The target is a MerR family DNA-binding transcriptional regulator from Cellulosimicrobium.

Target sequence: MLRTSDVARATGWSVQQVRDLEALGVLPPAGRSPNGYRTFGDEHVLALRAYRGLATAVGPVVARAVLRDVRTLPLPDAAARVGALH

Starting nanobody, numbered sequentially rather than by an antibody scheme: EVQLVESGGGLVQAGGFLRLSCELRGSTLSGYFMAWFRQAPGKEREFVAGMLTSPVYAEFVKGRFTISRDNAKSTVYLQMSSLKPEDTAIYFCARIGVTPTGGGFYFLRYWGRGTQVTVSS

This is the structural model for those sequences.
């Protein structure tokens, strides 16, 4: 099990970016430790790397539009945060 | 259950052609953004092309590849032309998206095993 900081380091995202992407539904929900900290597995690392590959290849605006079109969490505040990540 | 099966990879010379296929079993293609990613040794997976209704291509494709889909056969295609040695990679088909119930399971739940494309100089 990985902590948020481990996942961020492994994928080149910031801790806040990982949390924002989880909130947007880019990732499967994180697990929780007994103390309530987020925990992540290999599936989260792969999802974060794949999302970077999409966003790098098509830009953050198109990447967000793709997620919206496939019925992800298109919350206005969350979408603005994803846009700010790029 | 849901399964993605890639095929059509192989060894070709630079400038050559390949057509990759991805069959979706256990579900319909309708309503899902289907995508091709690739991964070379020691590199991260990168997006190549994807399609819900209209195609979206990575900039490096530059018109060399064409994605298409046949919903009746539950199959997605990647027609590759003008292949270069830097196109050498394992090519993965993926279904991108979540169920309407909000599971949040994008890239990881539905990936194929990949098909190897090797372009010799």
């Amino acid at each position: 099990m990985l902590r948020t900081s481990d996942v961020a380091r492994a994928t080149g995202w910031s801790v806040q970016q990982v949390r924002d992407l989880e909130a947007l539904g880019v990732l499967p929900p994180a697990g929780r430790s007994p103390n309530g900290y987020r925990t992540f597995g290999d599936e989260h690392v792969l999802a974060l790397r794949a999302y970077r590959g999409l966003a790098t290849a098509v830009g953050p605006v198109v990447a967000r539009a793709v997620l919206r079109d496939v019925r992800t969490l298109p919350l206005p505040d969350a979408a603005a945060r994803v846009g700010a990540l790029h | 259950e849901v399964q993605l099966v890639e095929s059509g990879g192989g060894l070709v010379q630079a400038g050559g052609f390949l057509r990759l296929s991805c069959e979706l079993r256990g579900s319909t293609l309708s309503g899902y953004f289907m995508a091709w990613f690739r991964q070379a040794p020691g590199k991260e997976r990168e997006f190549v092309a994807g399609m819900l209704t209209s195609p979206v291509y990575a900039e490096f494709v530059k018109g060399r590849f064409t994605i298409s889909r046949d919903n009746a056969k539950s199959t997605v295609y990647l027609q590759m032309s003008s292949l270069k040695p830097e196109d050498t990679a394992i090519y993965f088909c993926a279904r991108i998206g979540v169920t309407p119930t909000g599971g949040g399971f994008y890239f990881l739940r539905y990936w194929g095993r990949g098909t190897q494309v090797t372009v010799s100089s």

Every structure and binding outcome here was computed, and none was measured.

## Trial 1

Three CDR3 substitutions were made: glycine 97 to alanine, tyrosine 106 to glutamate and leucine 108 to tyrosine. The starting design, as the current lead, had no reliable pose from which to read contacts. The variant was predicted to hold the target more loosely. It was equally hard to place, leaving the drop unexplained.

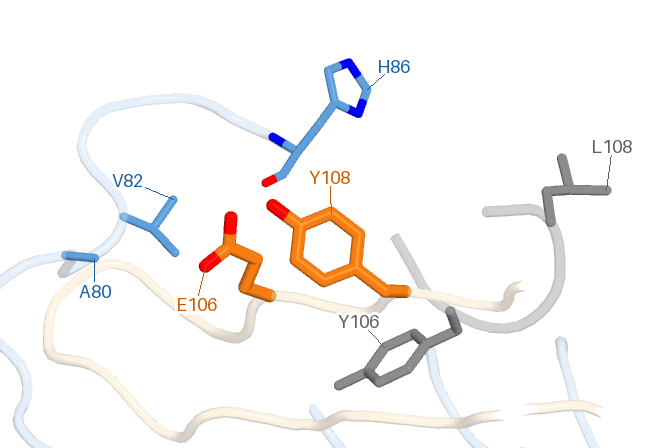
Leucine 108 to tyrosine and tyrosine 106 to glutamate near target Ala80, Val82 and His86, with the old binder laid onto the new pose (old side chains gray, new orange, target blue). These views use one predicted model apiece and draw its polar contacts as dashes; a bond that most other predictions lack is treated as absent in the text.

## Trial 2

This trial changed phenylalanine 33 to arginine (CDR1) and tyrosine 106 to methionine, neither with known contacts. Predicted affinity stayed about level with the current lead's. The pose remained uncertain, and neither substitution was kept.

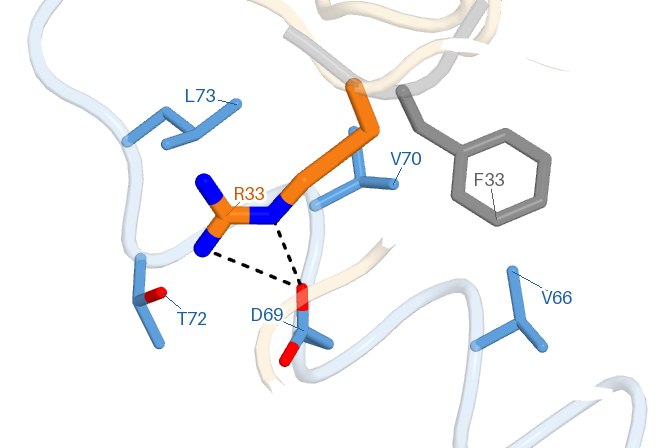
Phenylalanine 33 to arginine, with target Val66, Asp69 and Val70.

## Trial 3

The substitutions were leucine 52 to glycine (CDR2) and valine 98 to alanine (CDR3), again without known contacts. Binding was expected to be stronger, and the variant became the current lead. A credible pose emerged, with Gly52 grazing target Asp69 and Ala98 making no lasting contact. Reduced bulk may have let the loops settle, though neither change was isolated.

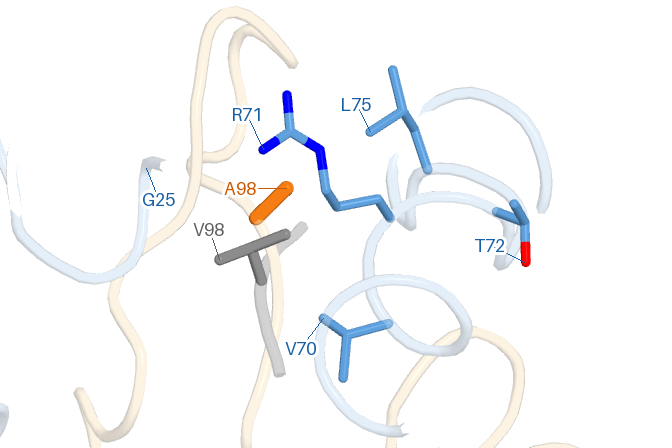
Valine 98 to alanine, with target Val70, Arg71 and Leu75.

## Trial 4

CDR3 received proline 100 to phenylalanine, tyrosine 106 to glutamate and arginine 109 to glutamate. Pro100 had no consistent partner, Tyr106 lay against target Leu27 and Pro28, and Arg109 formed a salt bridge with target Glu43. The modelled complex was less stable, with no dependable pose. The new carboxylates plausibly suited neither the nonpolar loop nor acidic Glu43.

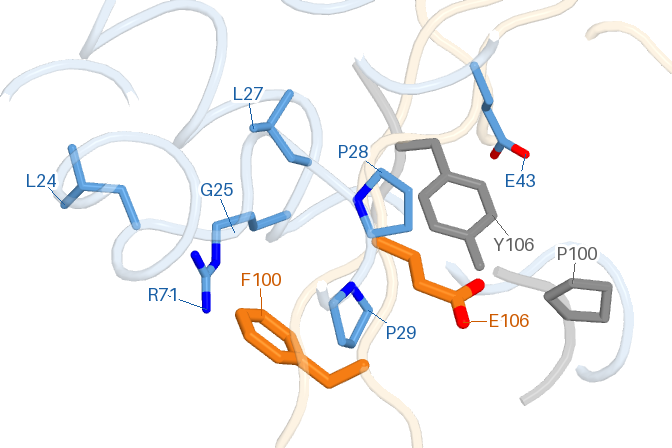
Proline 100 to phenylalanine and tyrosine 106 to glutamate, laid onto the earlier pose near target Leu27, Pro28 and Arg71.

## Trial 5

This trial changed glycine 97 to isoleucine and glycine 102 to phenylalanine, at CDR3 sites that brushed target Val70 and Leu75, respectively. The pair seemed to diminish predicted affinity. The binder could no longer be placed reliably, perhaps because large side chains crowded CDR3 or restricted its backbone.

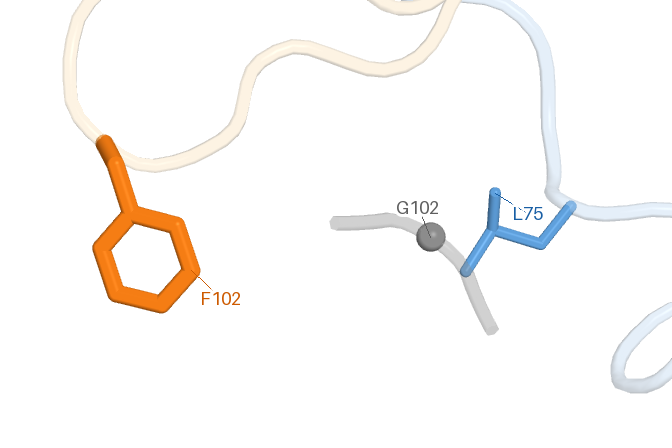
Glycine 102 to phenylalanine, laid onto the earlier pose near target Leu75.

## Trial 6

The substitutions were phenylalanine 105 to leucine and tyrosine 106 to glycine. Phe105 rested against target Gly25, Val26, Leu67 and Val70, and Tyr106 against Leu27 and Pro28. The variant was predicted to grip more loosely than the current lead, and its pose was unresolved. Removing the whole side chain at 106 may have cost packing and loosened the loop.

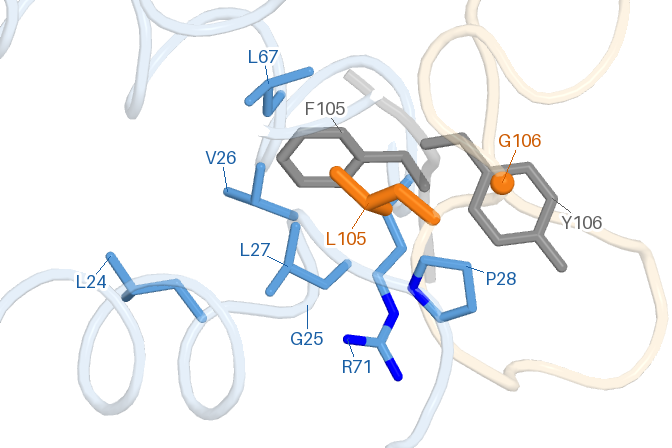
Phenylalanine 105 to leucine and tyrosine 106 to glycine, with target Val26, Leu27, Pro28 and Leu67.

## Trial 7

Glycine 31 to isoleucine (CDR1) accompanied tyrosine 106 to methionine. Gly31 skimmed target Leu73 and Pro74, while Tyr106 covered Leu27 and Pro28. Computed affinity was roughly unchanged, so the current lead stayed. In a shifted pose, Ile31 pressed against Pro74 and Met106 only grazed Pro28. Binder Phe107 lost target Tyr51 and Leu54, and binder Leu108 lost Ala50. The CDR1 gain may have offset these losses.

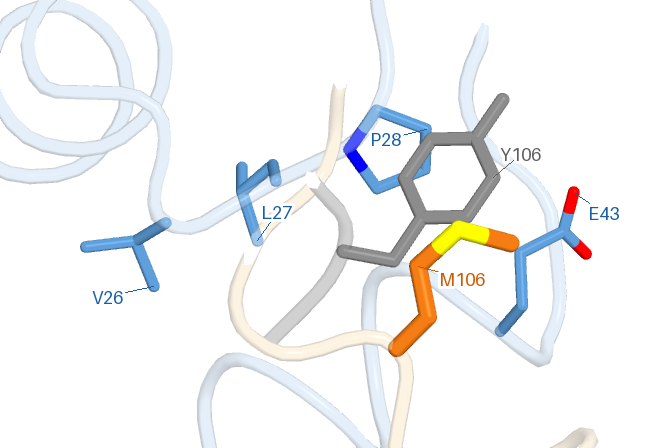
Tyrosine 106 to methionine, with target Val26, Leu27 and Pro28.

## Trial 8

This trial changed alanine 98 to valine and leucine 108 to glutamate. Ala98 had no regular partner, and Leu108 leaned on target Ala50. Binding was expected to be weaker, and no trustworthy pose remained. Restoring bulk at 98 or putting charge against a nonpolar helix face could each account for this.

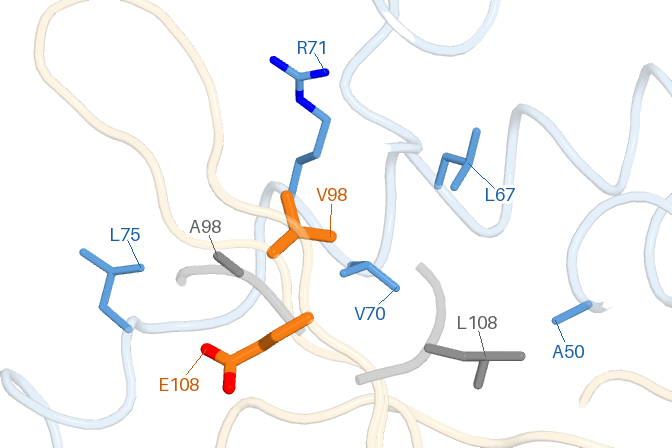
Alanine 98 to valine and leucine 108 to glutamate, laid onto the earlier pose near target Ala50 and Val70.

## Trial 9

The substitutions were glycine 52 to glutamate, glycine 97 to serine and tyrosine 106 to isoleucine. The glycines lightly touched target Asp69 and Val70, respectively, and Tyr106 met Leu27 and Pro28. The modelled complex was about equally stable, and the current lead stayed. The binder docked differently, with Ile106 brushing Asp69 and neither Glu52 nor Ser97 holding a contact. The tie therefore said little about the earlier interface.

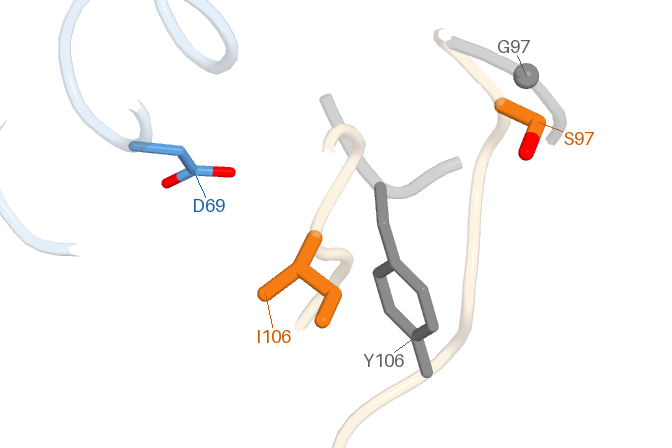
Tyrosine 106 to isoleucine and glycine 97 to serine near target Asp69, with the old binder laid onto the new pose.

## Trial 10

This trial combined phenylalanine 33 to valine, alanine 58 to tryptophan (CDR2) and phenylalanine 105 to isoleucine. Phe33 contacted target Val66 and Val70, Ala58 skimmed Ala57 and Val58, and Phe105 met Gly25, Val26, Leu67 and Val70. Together they appeared to lower predicted affinity, leaving the pose uncertain. Valine may have been too short, or tryptophan too bulky.

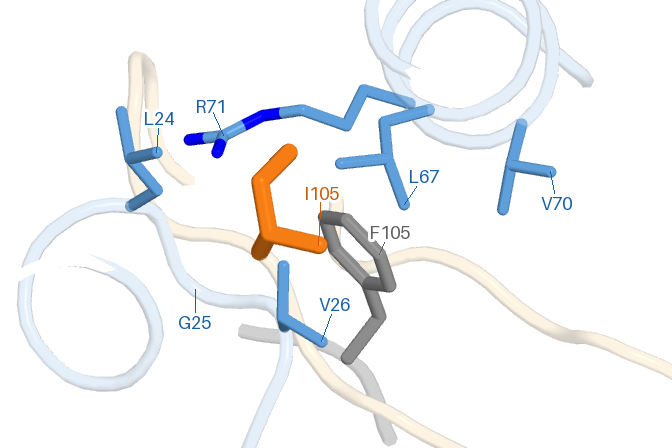
Phenylalanine 105 to isoleucine, laid onto the earlier pose near target Val26, Leu67 and Val70.

## Trial 11

The substitutions were alanine 98 to leucine and phenylalanine 107 to tyrosine. Ala98 lacked a steady partner. Phe107 nestled among target Val26, Ala47, Ala50, Tyr51 and Leu54, with a backbone hydrogen bond to Val26. The variant was predicted to hold on more loosely than the current lead and had no convincing pose. Burying a hydroxyl in that largely nonpolar pocket may have been costly, as may enlarging 98.

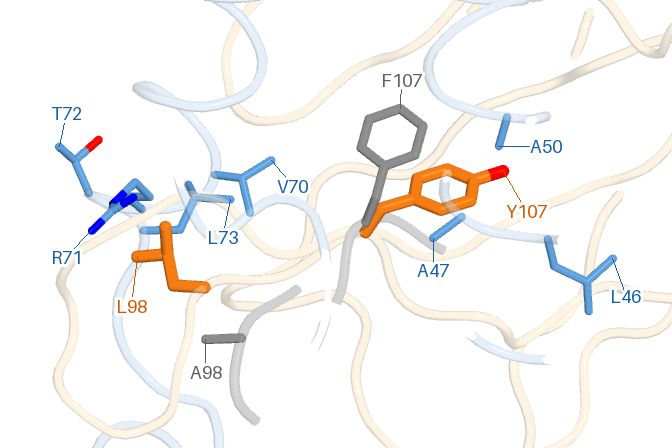
Phenylalanine 107 to tyrosine and alanine 98 to leucine, laid onto the earlier pose near target Ala47, Ala50 and Val70.

## Trial 12

Tyrosine 106 to serine and phenylalanine 107 to isoleucine replaced the rings lying on target Leu27 and Pro28 and in the pocket beside Val26. Predicted affinity sank below the current lead's, and the pose became indeterminate. The smaller side chains probably could not cover the same nonpolar surface.

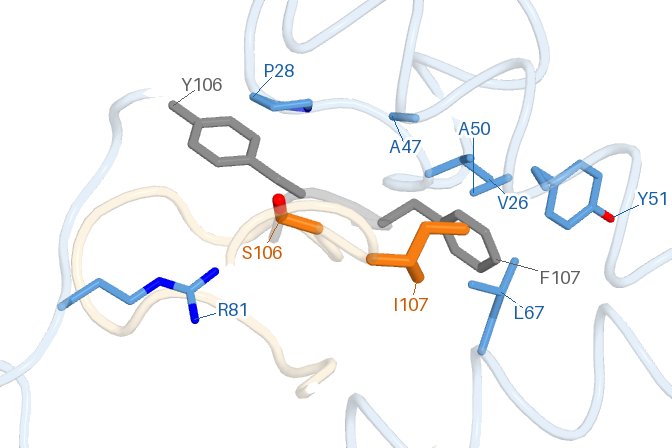
Phenylalanine 107 to isoleucine and tyrosine 106 to serine, with target Val26, Pro28, Ala50 and Tyr51.

## Trial 13

This trial combined glycine 52 to leucine, phenylalanine 105 to leucine and arginine 109 to proline. Gly52 grazed target Asp69, Phe105 met Gly25, Val26, Leu67 and Val70, and Arg109 paired with Glu43. Binding was expected to be far stronger, and the variant became the current lead.

In a shifted pose, the restored Leu52 lay against target Asp69 and Leu73, and Pro109 against Leu46 and Ala50. Leu105 contacted Arg71 and Leu75 and made a backbone hydrogen bond to Arg71. Binder Phe37 reached target Gly53, binder Tyr106 reached Gly25, and binder Glu44 formed a salt bridge with Arg52. Binder Thr53 lost its hydrogen bonds to Asp69, and binder Leu108 left Ala50.

Broader nonpolar packing probably outweighed the losses, though no substitution could be credited alone. Leu105 had also appeared in trial 6, so context evidently mattered.

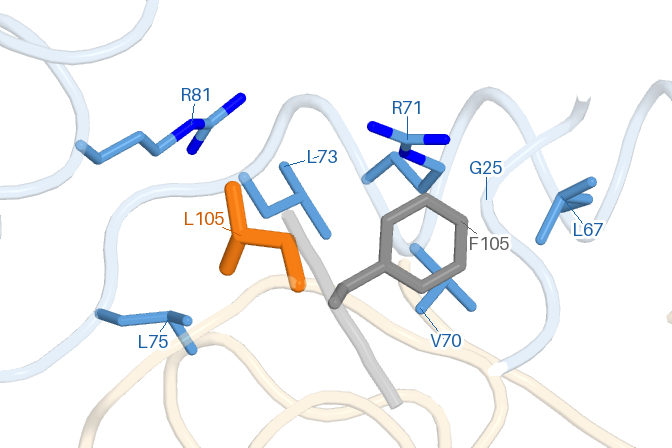
Phenylalanine 105 to leucine, with target Val70, Arg71 and Leu75.

## Trial 14

The substitutions were tyrosine 32 to arginine (CDR1) and leucine 105 to isoleucine. Tyr32 brushed target Pro76, while Leu105 touched Leu75 and Arg71, hydrogen bonding to the latter. The modelled complex was more stable, making this the current lead. Arg32 found no lasting partner. Ile105 kept the hydrogen bond and now sat against target Val70 and Leu73. Its branched shape may have fitted this pose better, although Arg32 could have contributed indirectly.

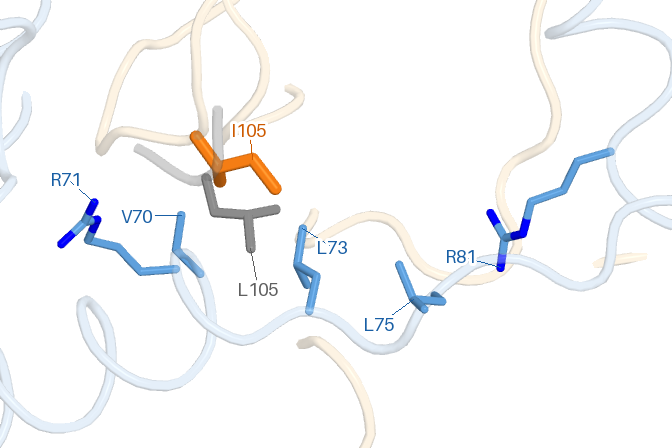
Leucine 105 to isoleucine, with target Val70, Arg71 and Leu73.

## Trial 15

This trial changed tyrosine 106 to tryptophan and leucine 108 to glutamate. Tyr106 stretched along the target loop from Gly25 to Pro29, and Leu108 rested against target Glu43. The pair seemed to diminish predicted affinity sharply, and no reliable pose survived. Glu108 may have repelled Glu43, and the larger ring may have fitted the loop poorly.

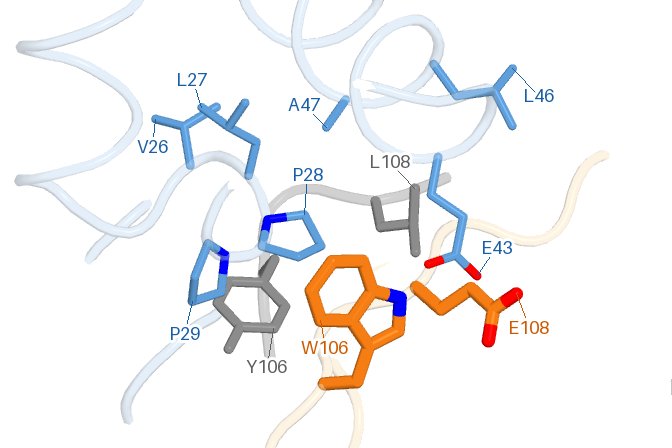
Tyrosine 106 to tryptophan and leucine 108 to glutamate, laid onto the earlier pose near target Leu27, Pro28 and Glu43.

## Trial 16

Threonine 28 to glutamine (CDR1) accompanied tyrosine 106 to isoleucine. Thr28 had no consistent contact, while Tyr106 spanned target Gly25 to Pro29. The variant was predicted to hold on far more loosely than the current lead. Gln28 also lacked a partner, and Ile106 merely grazed Val26. As the pose shifted, binder Phe107 lost target Val70 and binder Pro109 lost Leu46. Isoleucine, tolerated in trial 9's different pose, probably could not replace the ring in this one.

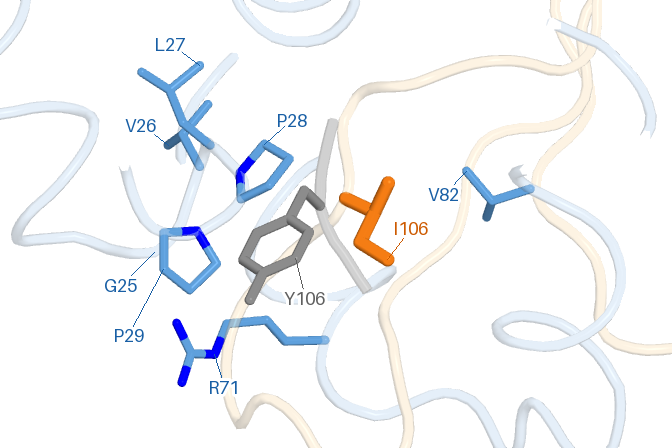
Tyrosine 106 to isoleucine, with target Gly25 through Pro29.

## Trial 17

The substitutions were glycine 31 to lysine and proline 109 to leucine. Gly31 skimmed target Leu73, and Pro109 sat against Leu46 and Ala50. Predicted affinity fell far below the current lead's. The pose shifted, bringing Lys31 onto target Pro74 and binder Phe107 onto Leu67, but Leu109 held no contact. Binder Tyr106, Phe107 and Leu108 lost Gly25, Val70 and Glu43, respectively. Proline's rigidity may have been organizing this stretch of CDR3.

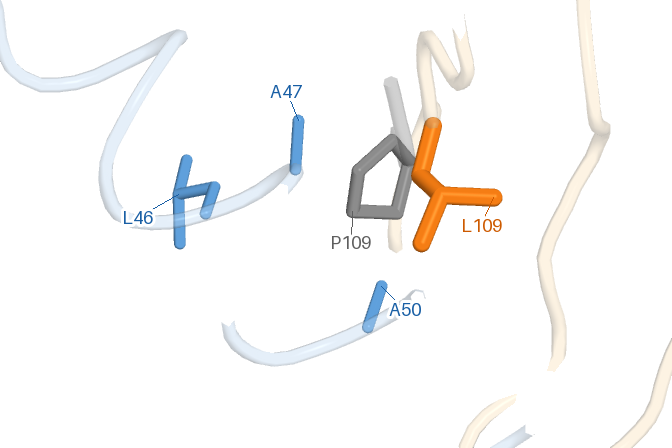
Proline 109 to leucine, with target Leu46, Ala47 and Ala50.

## What the predictions favor

The best design came from trial 14, with a confidently modelled interface and far stronger predicted binding than the start. It carried tyrosine 32 to arginine, valine 98 to alanine, phenylalanine 105 to isoleucine and arginine 109 to proline.

Final sequence: EVQLVESGGGLVQAGGFLRLSCELRGSTLSGRFMAWFRQAPGKEREFVAGMLTSPVYAEFVKGRFTISRDNAKSTVYLQMSSLKPEDTAIYFCARIGATPTGGGIYFLPYWGRGTQVTVSS

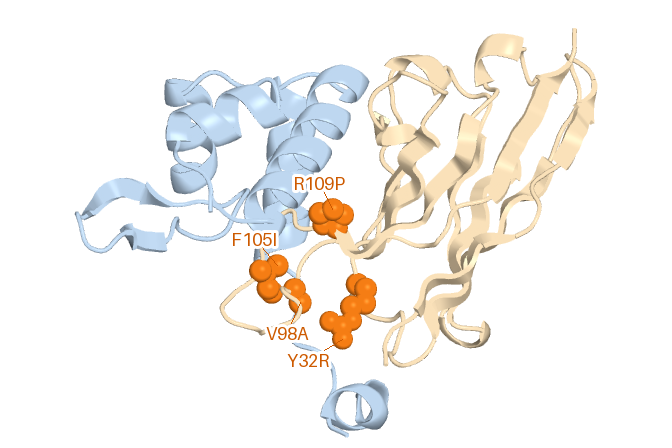
The final complex, with the target pale blue, the binder pale orange and side chains differing from the start as orange spheres.

The predictions favored a largely nonpolar interface centred on CDR3. Position 105 suited a branched aliphatic residue against target Val70 and Leu73, with a backbone hydrogen bond to Arg71. Position 106 suited tyrosine along the Gly25 to Pro29 loop. Position 107 suited phenylalanine among Val26, Ala50, Tyr51, Leu54 and Val70, with its backbone bonded to Val26. Uncharged Leu108 beside Glu43 and rigid Pro109 against Leu46 and Ala50 completed the segment.

Around it, binder Phe33, Val56 and Ile96 covered target Val66 and Val70, and binder Leu52 met Leu73. Framework Phe37 and Phe47 lay along the target's Ala50 to Val58 stretch. Binder Phe47 and Glu59 made backbone hydrogen bonds to Gly53 and Ala57, respectively, and binder Glu44 paired with Arg52.

Because substitutions always came in groups, the cautions are tentative. The predictions argued against glutamate at 106, 108 or 109, bulky residues at 97 or 98, and replacing Tyr106, Phe107 or Pro109 in this pose.